# Fitting a minibinder to a PTS EIIB domain

How does a small protein hold a surface where oily and polar groups lie side by side? Covering a nonpolar side chain releases water at a profit, but covering a charge or a backbone amide costs energy unless the binder supplies a new partner. That is the problem posed by the helices and loops of our target, a PTS EIIB type-4 domain-containing protein from Lacticaseibacillus.

The target sequence: MAIKFARVDERLVHGQIMTSWIKQYPVSHILIIDDALAADEFTSSVLAMSAPADITIDIQPVAKAAEMLQDDSQPDFFVLFKTPVAAAALVKAGAALPSLNIGNMGSAPDRTPLTRRVFANQTERAAMHELQQLGTDVYLQMLPSDRRVAYQQEVRA

Our starting point, an 89-residue minibinder: NPDKKLDVKKISSEPIDAENHVFLDVWLDRDKKTGIKQVMVGGVQFLPEVDKNSFHFLHRIDLTNDQDLSDDEIVEKAKKKGYEIIAAQ

Predicted structure:
Amino acid sequence: MAIKFARVDERLVHGQIMTSWIKQYPVSHILIIDDALAADEFTSSVLAMSAPADITIDIQPVAKAAEMLQDDSQPDFFVLFKTPVAAAALVKAGAALPSLNIGNMGSAPDRTPLTRRVFANQTERAAMHELQQLGTDVYLQMLPSDRRVAYQQEVRA
Amino acid sequence: NPDKKLDVKKISSEPIDAENHVFLDVWLDRDKKTGIKQVMVGGVQFLPEVDKNSFHFLHRIDLTNDQDLSDDEIVEKAKKKGYEIIAAQ
Repeated sequence: MAIKFARVDERLVHGQIMTSWIKQYPVSHILIIDDALAADEFTSSVLAMSAPADITIDIQPVAKAAEMLQDDSQPDFFVLFKTPVAAAALVKAGAALPSLNIGNMGSAPDRTPLTRRVFANQTERAAMHELQQLGTDVYLQMLPSDRRVAYQQEVRA
Repeated sequence: NPDKKLDVKKISSEPIDAENHVFLDVWLDRDKKTGIKQVMVGGVQFLPEVDKNSFHFLHRIDLTNDQDLSDDEIVEKAKKKGYEIIAAQ
């Protein structure tokens, strides 16, 4: 088992952005890690039914995903989170996460810009900072063709 | 899957933009124990170059006071909302 790629994308399996990343990191298994979504059996079923025949979408709570990611019998994963908070929780539950791509986090009333295209609130910023303290390489990159930009721990208020 | 509590089915799919393979889809679930219904409408684009679906949106329809509606009535309610979402884009 290896994590081929790990990304925060609040739209999960959405649009041409995901098509580009799947080409860069081809897998047979997408692991979506989200406690609320895993408990939402209806939405989870709709997402899983929409998977192509050659890809399995597996939707799991953080605790179960942490067990799976320490099990060498598991397949390689393309990992998705809706929020960096779930990624931080995964690492604190004992799974290794060497790097995390920060992709789609859109504008919202409680969010402020990280870049022109990526926005985060205080909780999300704290989670990304905590991930860096735990040794995760946190970087921003919307598309594979875009320049990779390291998340800045020191952000002046 | 016989271990699932849900019986999710795609009960409607109609083209919104046939040239770009965009469809308005409706999914209905019935709780196997209670019979309570849930419904979702979505804008789904099929991307043939990579043989994958892309979700433009997914929206859950509030059926709190509408559990007695027939499947056809639920589909029409969901489609109406789906077209409202499309028009707002």

Every structure and outcome here is a model's prediction, and none comes from an experiment. We compare each design with the reference, meaning the best design so far, from which it is made.

## Strand 1 and the target's Phe42 helix

We begin with Val8 to Tyr, on the binder's first strand, where valine touches the target's Phe42, Ser45 and Met49. Judged against the reference, the substitution confers diminished predicted binding. Tyrosine keeps Phe42 and Ser45 but loses Met49, and distant contacts with target Thr19 and Ile22 disappear. The large ring may shift how the whole sheet sits, so valine stays.

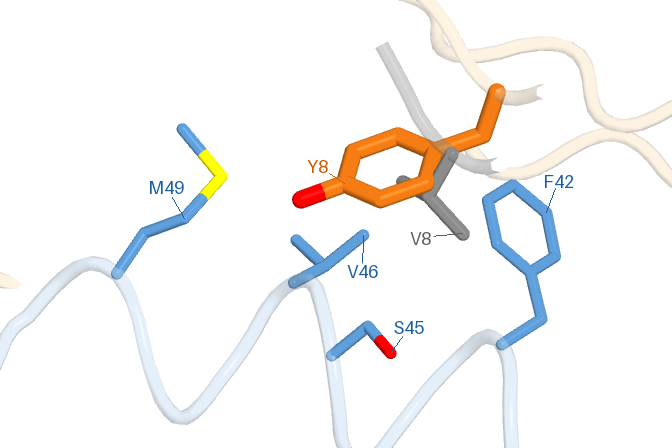
Val8 to Tyr, with the old side chain gray, the new one orange, and target Phe42, Ser45, Val46 and Met49 blue. Each close-up shows one of several predicted models, with close polar atoms joined by dashes; only those that persist from model to model count as bonds in the text.

## Strands 3 and 4

This design pairs Val39 to Ala with Lys52 to Phe. Val39, on strand 3, only grazes target Phe42, while Lys52, on strand 4, lies against target Ile22 and Pro52. Introduced together, the substitutions give a predicted affinity that is greatly improved, and both are carried forward.

Ala39 remains marginal, but Phe52 settles among target Ile30, Ser50, Ala51, Pro52 and Ile55, and binder Asp51 now reaches Pro52. A ring plausibly suits this largely nonpolar patch better than a charge does, although the pairing prevents us from crediting either substitution alone.

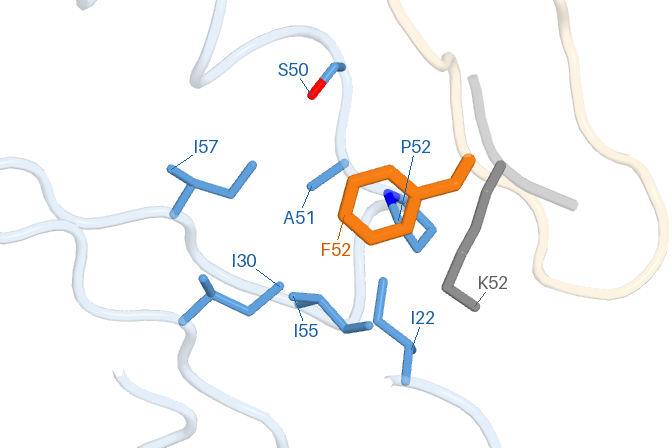
Lys52 to Phe, with target residues including Ile22, Ile30, Pro52 and Ile55.

Two residues along, we change Ser54 to Asp. The serine makes only glancing contact with target Val13, His14 and Gly15. This substitution is predicted to render the binder more potent at binding than the reference. Aspartate forms a salt bridge with target Arg11, rests against His14 and hydrogen-bonds to the Gly15 backbone. The likely advantage is that one carboxylate finds both an opposite charge and a backbone donor. Asp54 joins the reference, in which binder Phe52 has shifted toward His14.

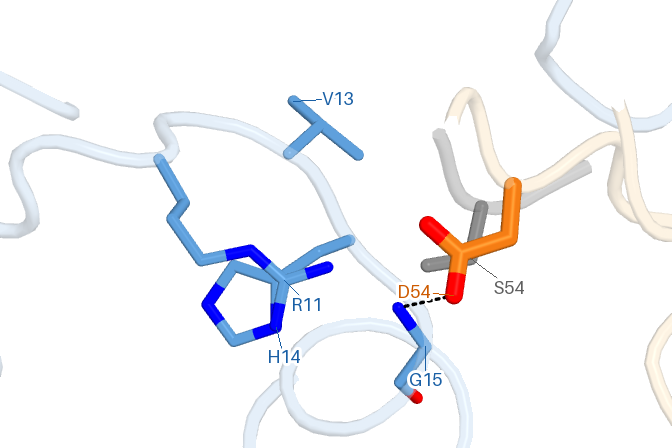
Ser54 to Asp, with target Arg11, Val13, His14 and Gly15.

Now take Phe52 to Arg. The ring currently touches target Val13, His14, Gly15, Met18 and Ser50. The substitution leaves the modelled hold on the target far looser. Arginine hydrogen-bonds to target Thr19 and lies along Ile22 and Pro52, the residues lysine touched, while binder Asn53 loses its backbone hydrogen bond to target Ser50. A long, charged side chain seems unable to fill the ring's place.

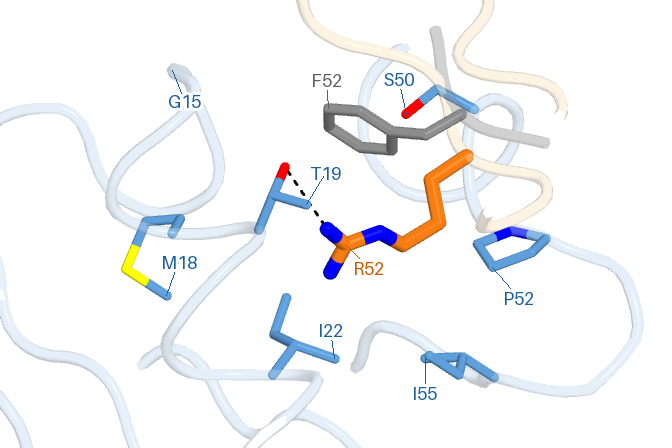
Phe52 to Arg, with target residues including Met18, Thr19, Ile22 and Pro52.

Phe52 to His starts from those same phenylalanine contacts. Judged against the reference, it confers diminished binding in the prediction, though the loss is smaller than with arginine. Histidine retains target Met18 and Ser50 and hydrogen-bonds to the Ser50 backbone, but gives up Val13, His14 and Gly15. The site apparently prefers a larger, less polar ring, and we keep Phe52.

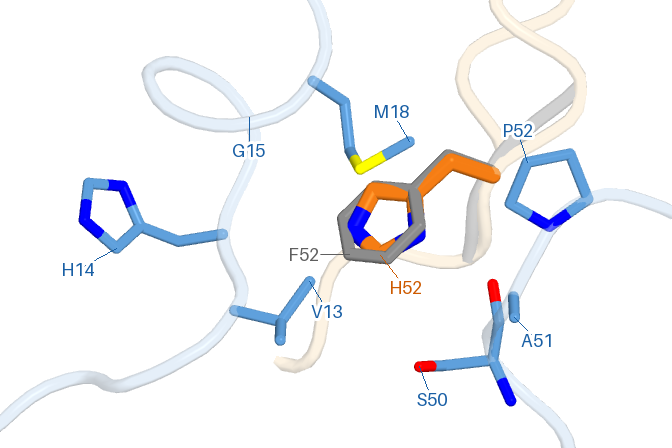
Phe52 to His, with target residues including His14, Gly15, Met18 and Ser50.

## Across the binder's sheet

The next design combines Val50 to Ser with Leu58 to Val. Val50, in a loop, touches target Met18 and Thr19, and Leu58, on strand 4, touches target Val46 and Leu47. Together they give a computed affinity that is compromised. Ser50 keeps only Thr19, Val58 has no lasting partner, and binder Phe52 slips away from target His14, Gly15 and Met18. Lost nonpolar contact may be responsible, but we cannot divide the blame. Neither substitution is kept.

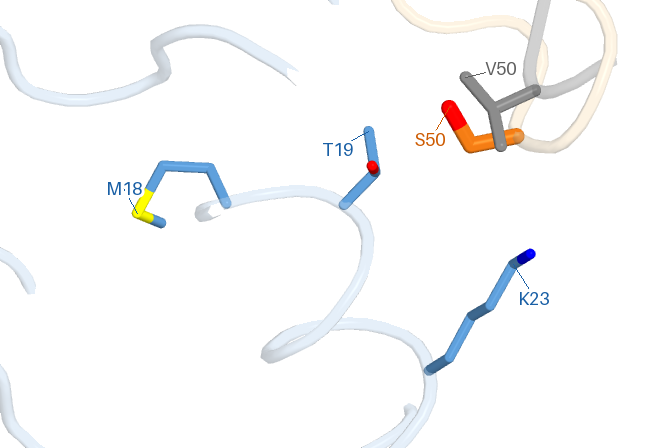
Val50 to Ser, with target Met18, Thr19 and Lys23.

Back on strand 3, we try Ala39 to Ile, where alanine scarcely reaches target Phe42. The prediction is that this may render the binder far less potent at binding. The model cannot place this design on the target reliably, so we have no contacts to interpret. A side chain bulkier than either alanine or valine might disturb the binder's own packing, but that is conjecture. Ala39 stays.

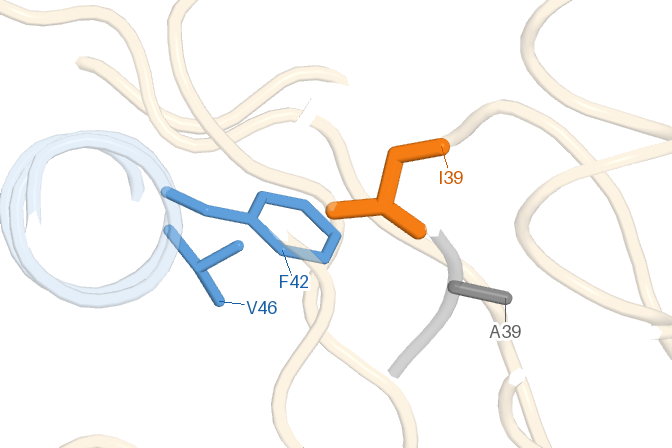
Ala39 to Ile, laid onto the reference's pose, with target Phe42 and Val46.

What about Phe55 to Ile? This strand 4 ring lies against target Val46, Leu47 and Ser50. The substitution leaves the predicted hold tighter, and this design becomes the reference. Isoleucine merely brushes those residues and target Arg11. Elsewhere, binder Trp27 regains target Met49 and Asp54 sits closer against target Gly15, while other helix contacts lapse. Perhaps the smaller side chain lets its neighbours seat better, but the contacts alone do not explain the gain.

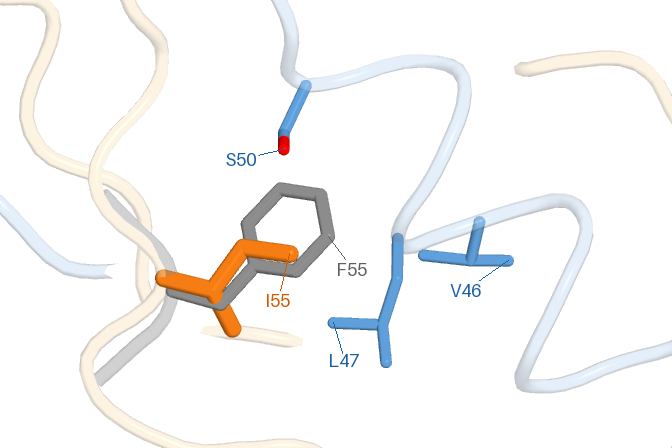
Phe55 to Ile, with target Val46, Leu47 and Ser50.

On the same strand comes Asn53 to Tyr. Asparagine touches target Ser50, and their backbones share a hydrogen bond. Judged against the reference, tyrosine confers weaker predicted binding. Both interactions survive, but binder Phe52 trades target His14 and Gly15 for Ala51. The cost may therefore be indirect, arising from a displaced neighbour. We retain Asn53.

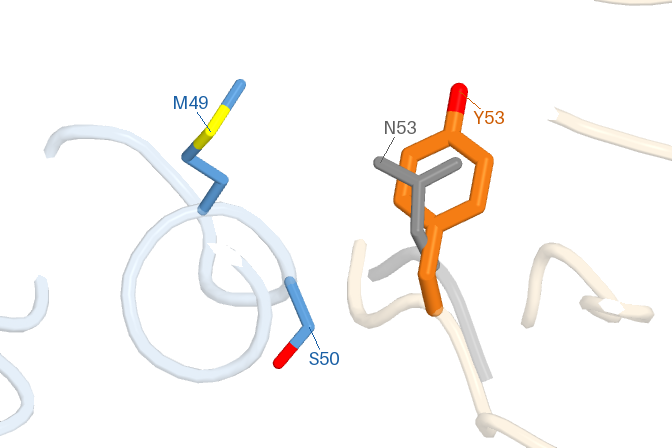
Asn53 to Tyr, with target Met49 and Ser50.

Now we pair Lys10 to Asn with Asp54 to Leu. Lys10, on strand 1, skims target Met49, and Asp54 engages target Arg11, His14 and Gly15. Introduced into the binder, the pair gives a modelled affinity that is severely compromised. Asn10 stays peripheral. Leu54 touches Gly15 without the salt bridge or hydrogen bond, and binder Phe52 loses His14, Gly15 and Ser50. Removing the carboxylate is the likelier cause, though this design does not isolate it. The reference stands.

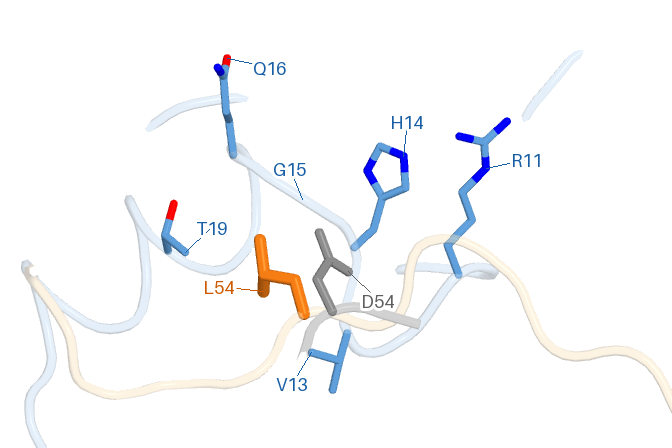
Asp54 to Leu, with target residues including Arg11, His14 and Gly15.

## Along the target helix from Glu41 to Val46

Near the binder's amino terminus we change Leu6 to His, in a loop that touches target Glu41 and Phe42. The resulting binder is expected to be about equally potent at binding. His6 stays against Glu41 and loses Phe42, while the backbones of binder Lys5 and His6 hydrogen-bond to Glu41. Polar gains may offset the nonpolar loss. With no clear advantage to histidine, Leu6 remains.

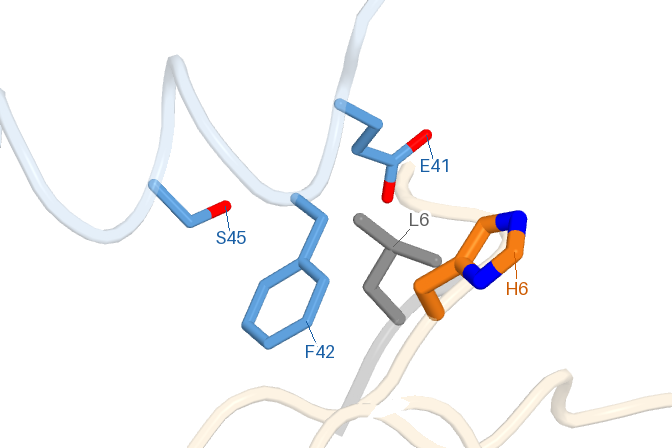
Leu6 to His, with target Glu41, Phe42 and Ser45.

Met40 to Leu alters a strand 3 residue resting on target Phe42 and Thr43. It leaves the computed hold about as it was. Leucine keeps Phe42 and exchanges Thr43 for Val46, suggesting that a similarly sized hydrophobic side chain can do this job. The reference keeps methionine.

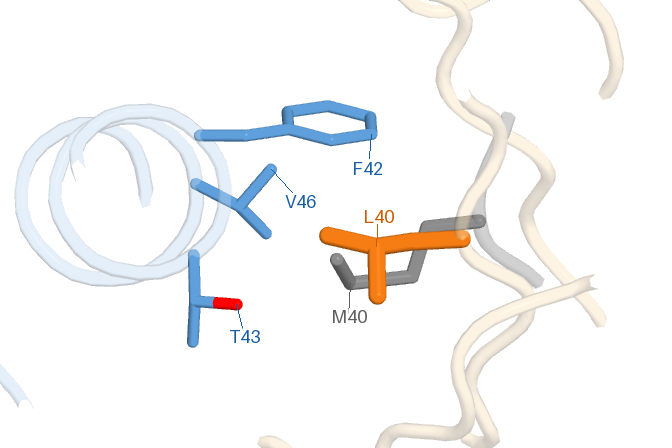
Met40 to Leu, with target Phe42, Thr43 and Val46.

Next is Leu58 to Tyr, where leucine now touches only target Val46. Judged against the reference, it confers essentially no change in predicted binding. Tyrosine meets target Thr43 instead, and binder Met40 takes up Val46. These neighbours seem able to share coverage of the helix. Leu58 stays.

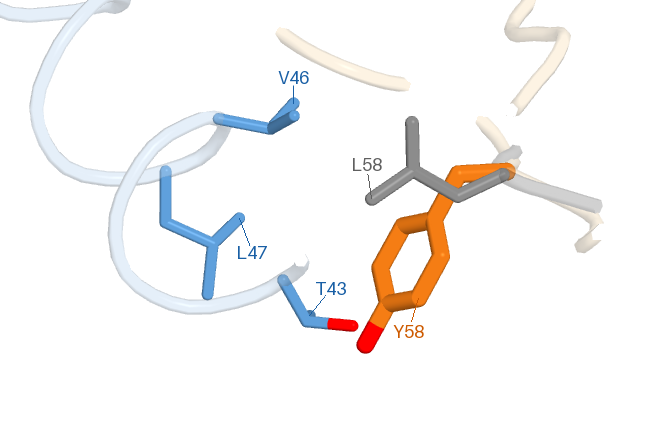
Leu58 to Tyr, with target Thr43, Val46 and Leu47.

## The Val50 loop and the sheet

This design joins Val50 to Glu with Leu58 to Ala. The valine touches target Met18 and Thr19, and the leucine target Val46. Together they give a predicted affinity that is roughly conserved. Glu50 keeps valine's partners and adds a salt bridge to target Lys23, Ala58 makes no consistent contact, and the binder's amino-terminal loop gains contacts with target Glu41. Gains may cancel losses, or both substitutions may matter little. Neither is carried forward.

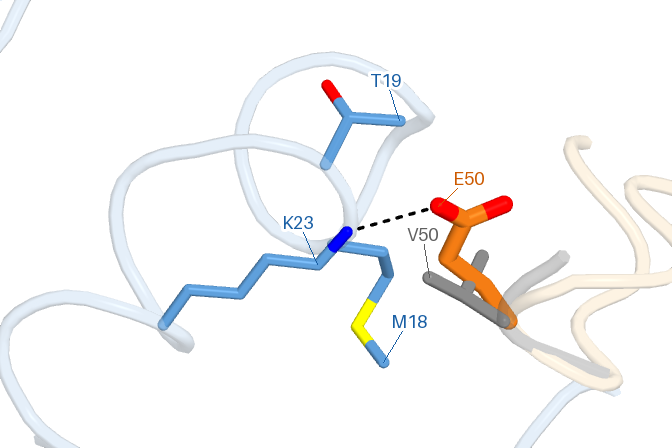
Val50 to Glu, with target Met18, Thr19 and Lys23.

Consider Met40 to Thr together with Val50 to Tyr. Methionine lies on target Phe42 and Thr43, and valine on target Met18 and Thr19. The pair leaves the modelled hold far looser, and the reference is unchanged. Tyr50 touches Thr19 and hydrogen-bonds to target Lys23 but loses Met18. Thr40 keeps only Phe42, while binder Trp27 and Gln38 lose target Met49 and Phe42, respectively. Thinner coverage of both helices is a plausible cause, and either substitution could contribute.

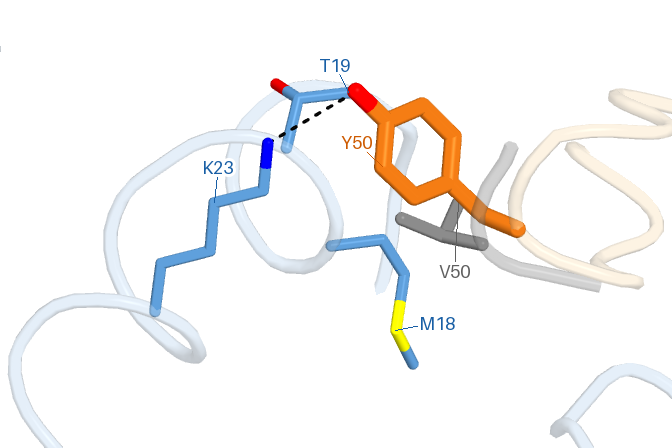
Val50 to Tyr, with target Met18, Thr19 and Lys23.

## The whole interface

The best design of the series carries Val39 to Ala, Lys52 to Phe, Ser54 to Asp and Phe55 to Ile. It is predicted to bind far better than the start, and its interface is modelled with confidence.

Its sequence: NPDKKLDVKKISSEPIDAENHVFLDVWLDRDKKTGIKQAMVGGVQFLPEVDFNDIHFLHRIDLTNDQDLSDDEIVEKAKKKGYEIIAAQ

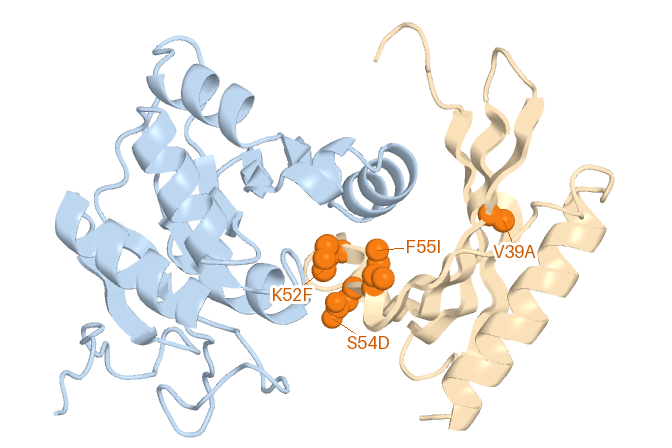
The whole complex, with the target pale blue, the binder pale orange and the substituted side chains as orange spheres.

So what does this target want? On binder strand 4, the predictions favor a nonpolar aromatic ring at 52, between target His14, Met18 and Ser50, and a carboxylate at 54, facing target Arg11 and the Gly15 backbone. Between them, Asn53 supplies a backbone hydrogen bond, and at 55 isoleucine is preferred to phenylalanine.

The other half of the interface surrounds target Phe42 with binder Leu6, Val8, Trp27 and Met40, while binder Arg60 pairs with target Asp40. The predictions tolerate histidine at 6, leucine at 40 and tyrosine at 58. Position 50 changes only in pairs, so its preference is less certain, though the tolerated pair preserves contact with target Met18.

The predictions argue against tyrosine at 8 or 53, isoleucine at 39, a charged or polar side chain at 52 and, probably, losing the acid at 54.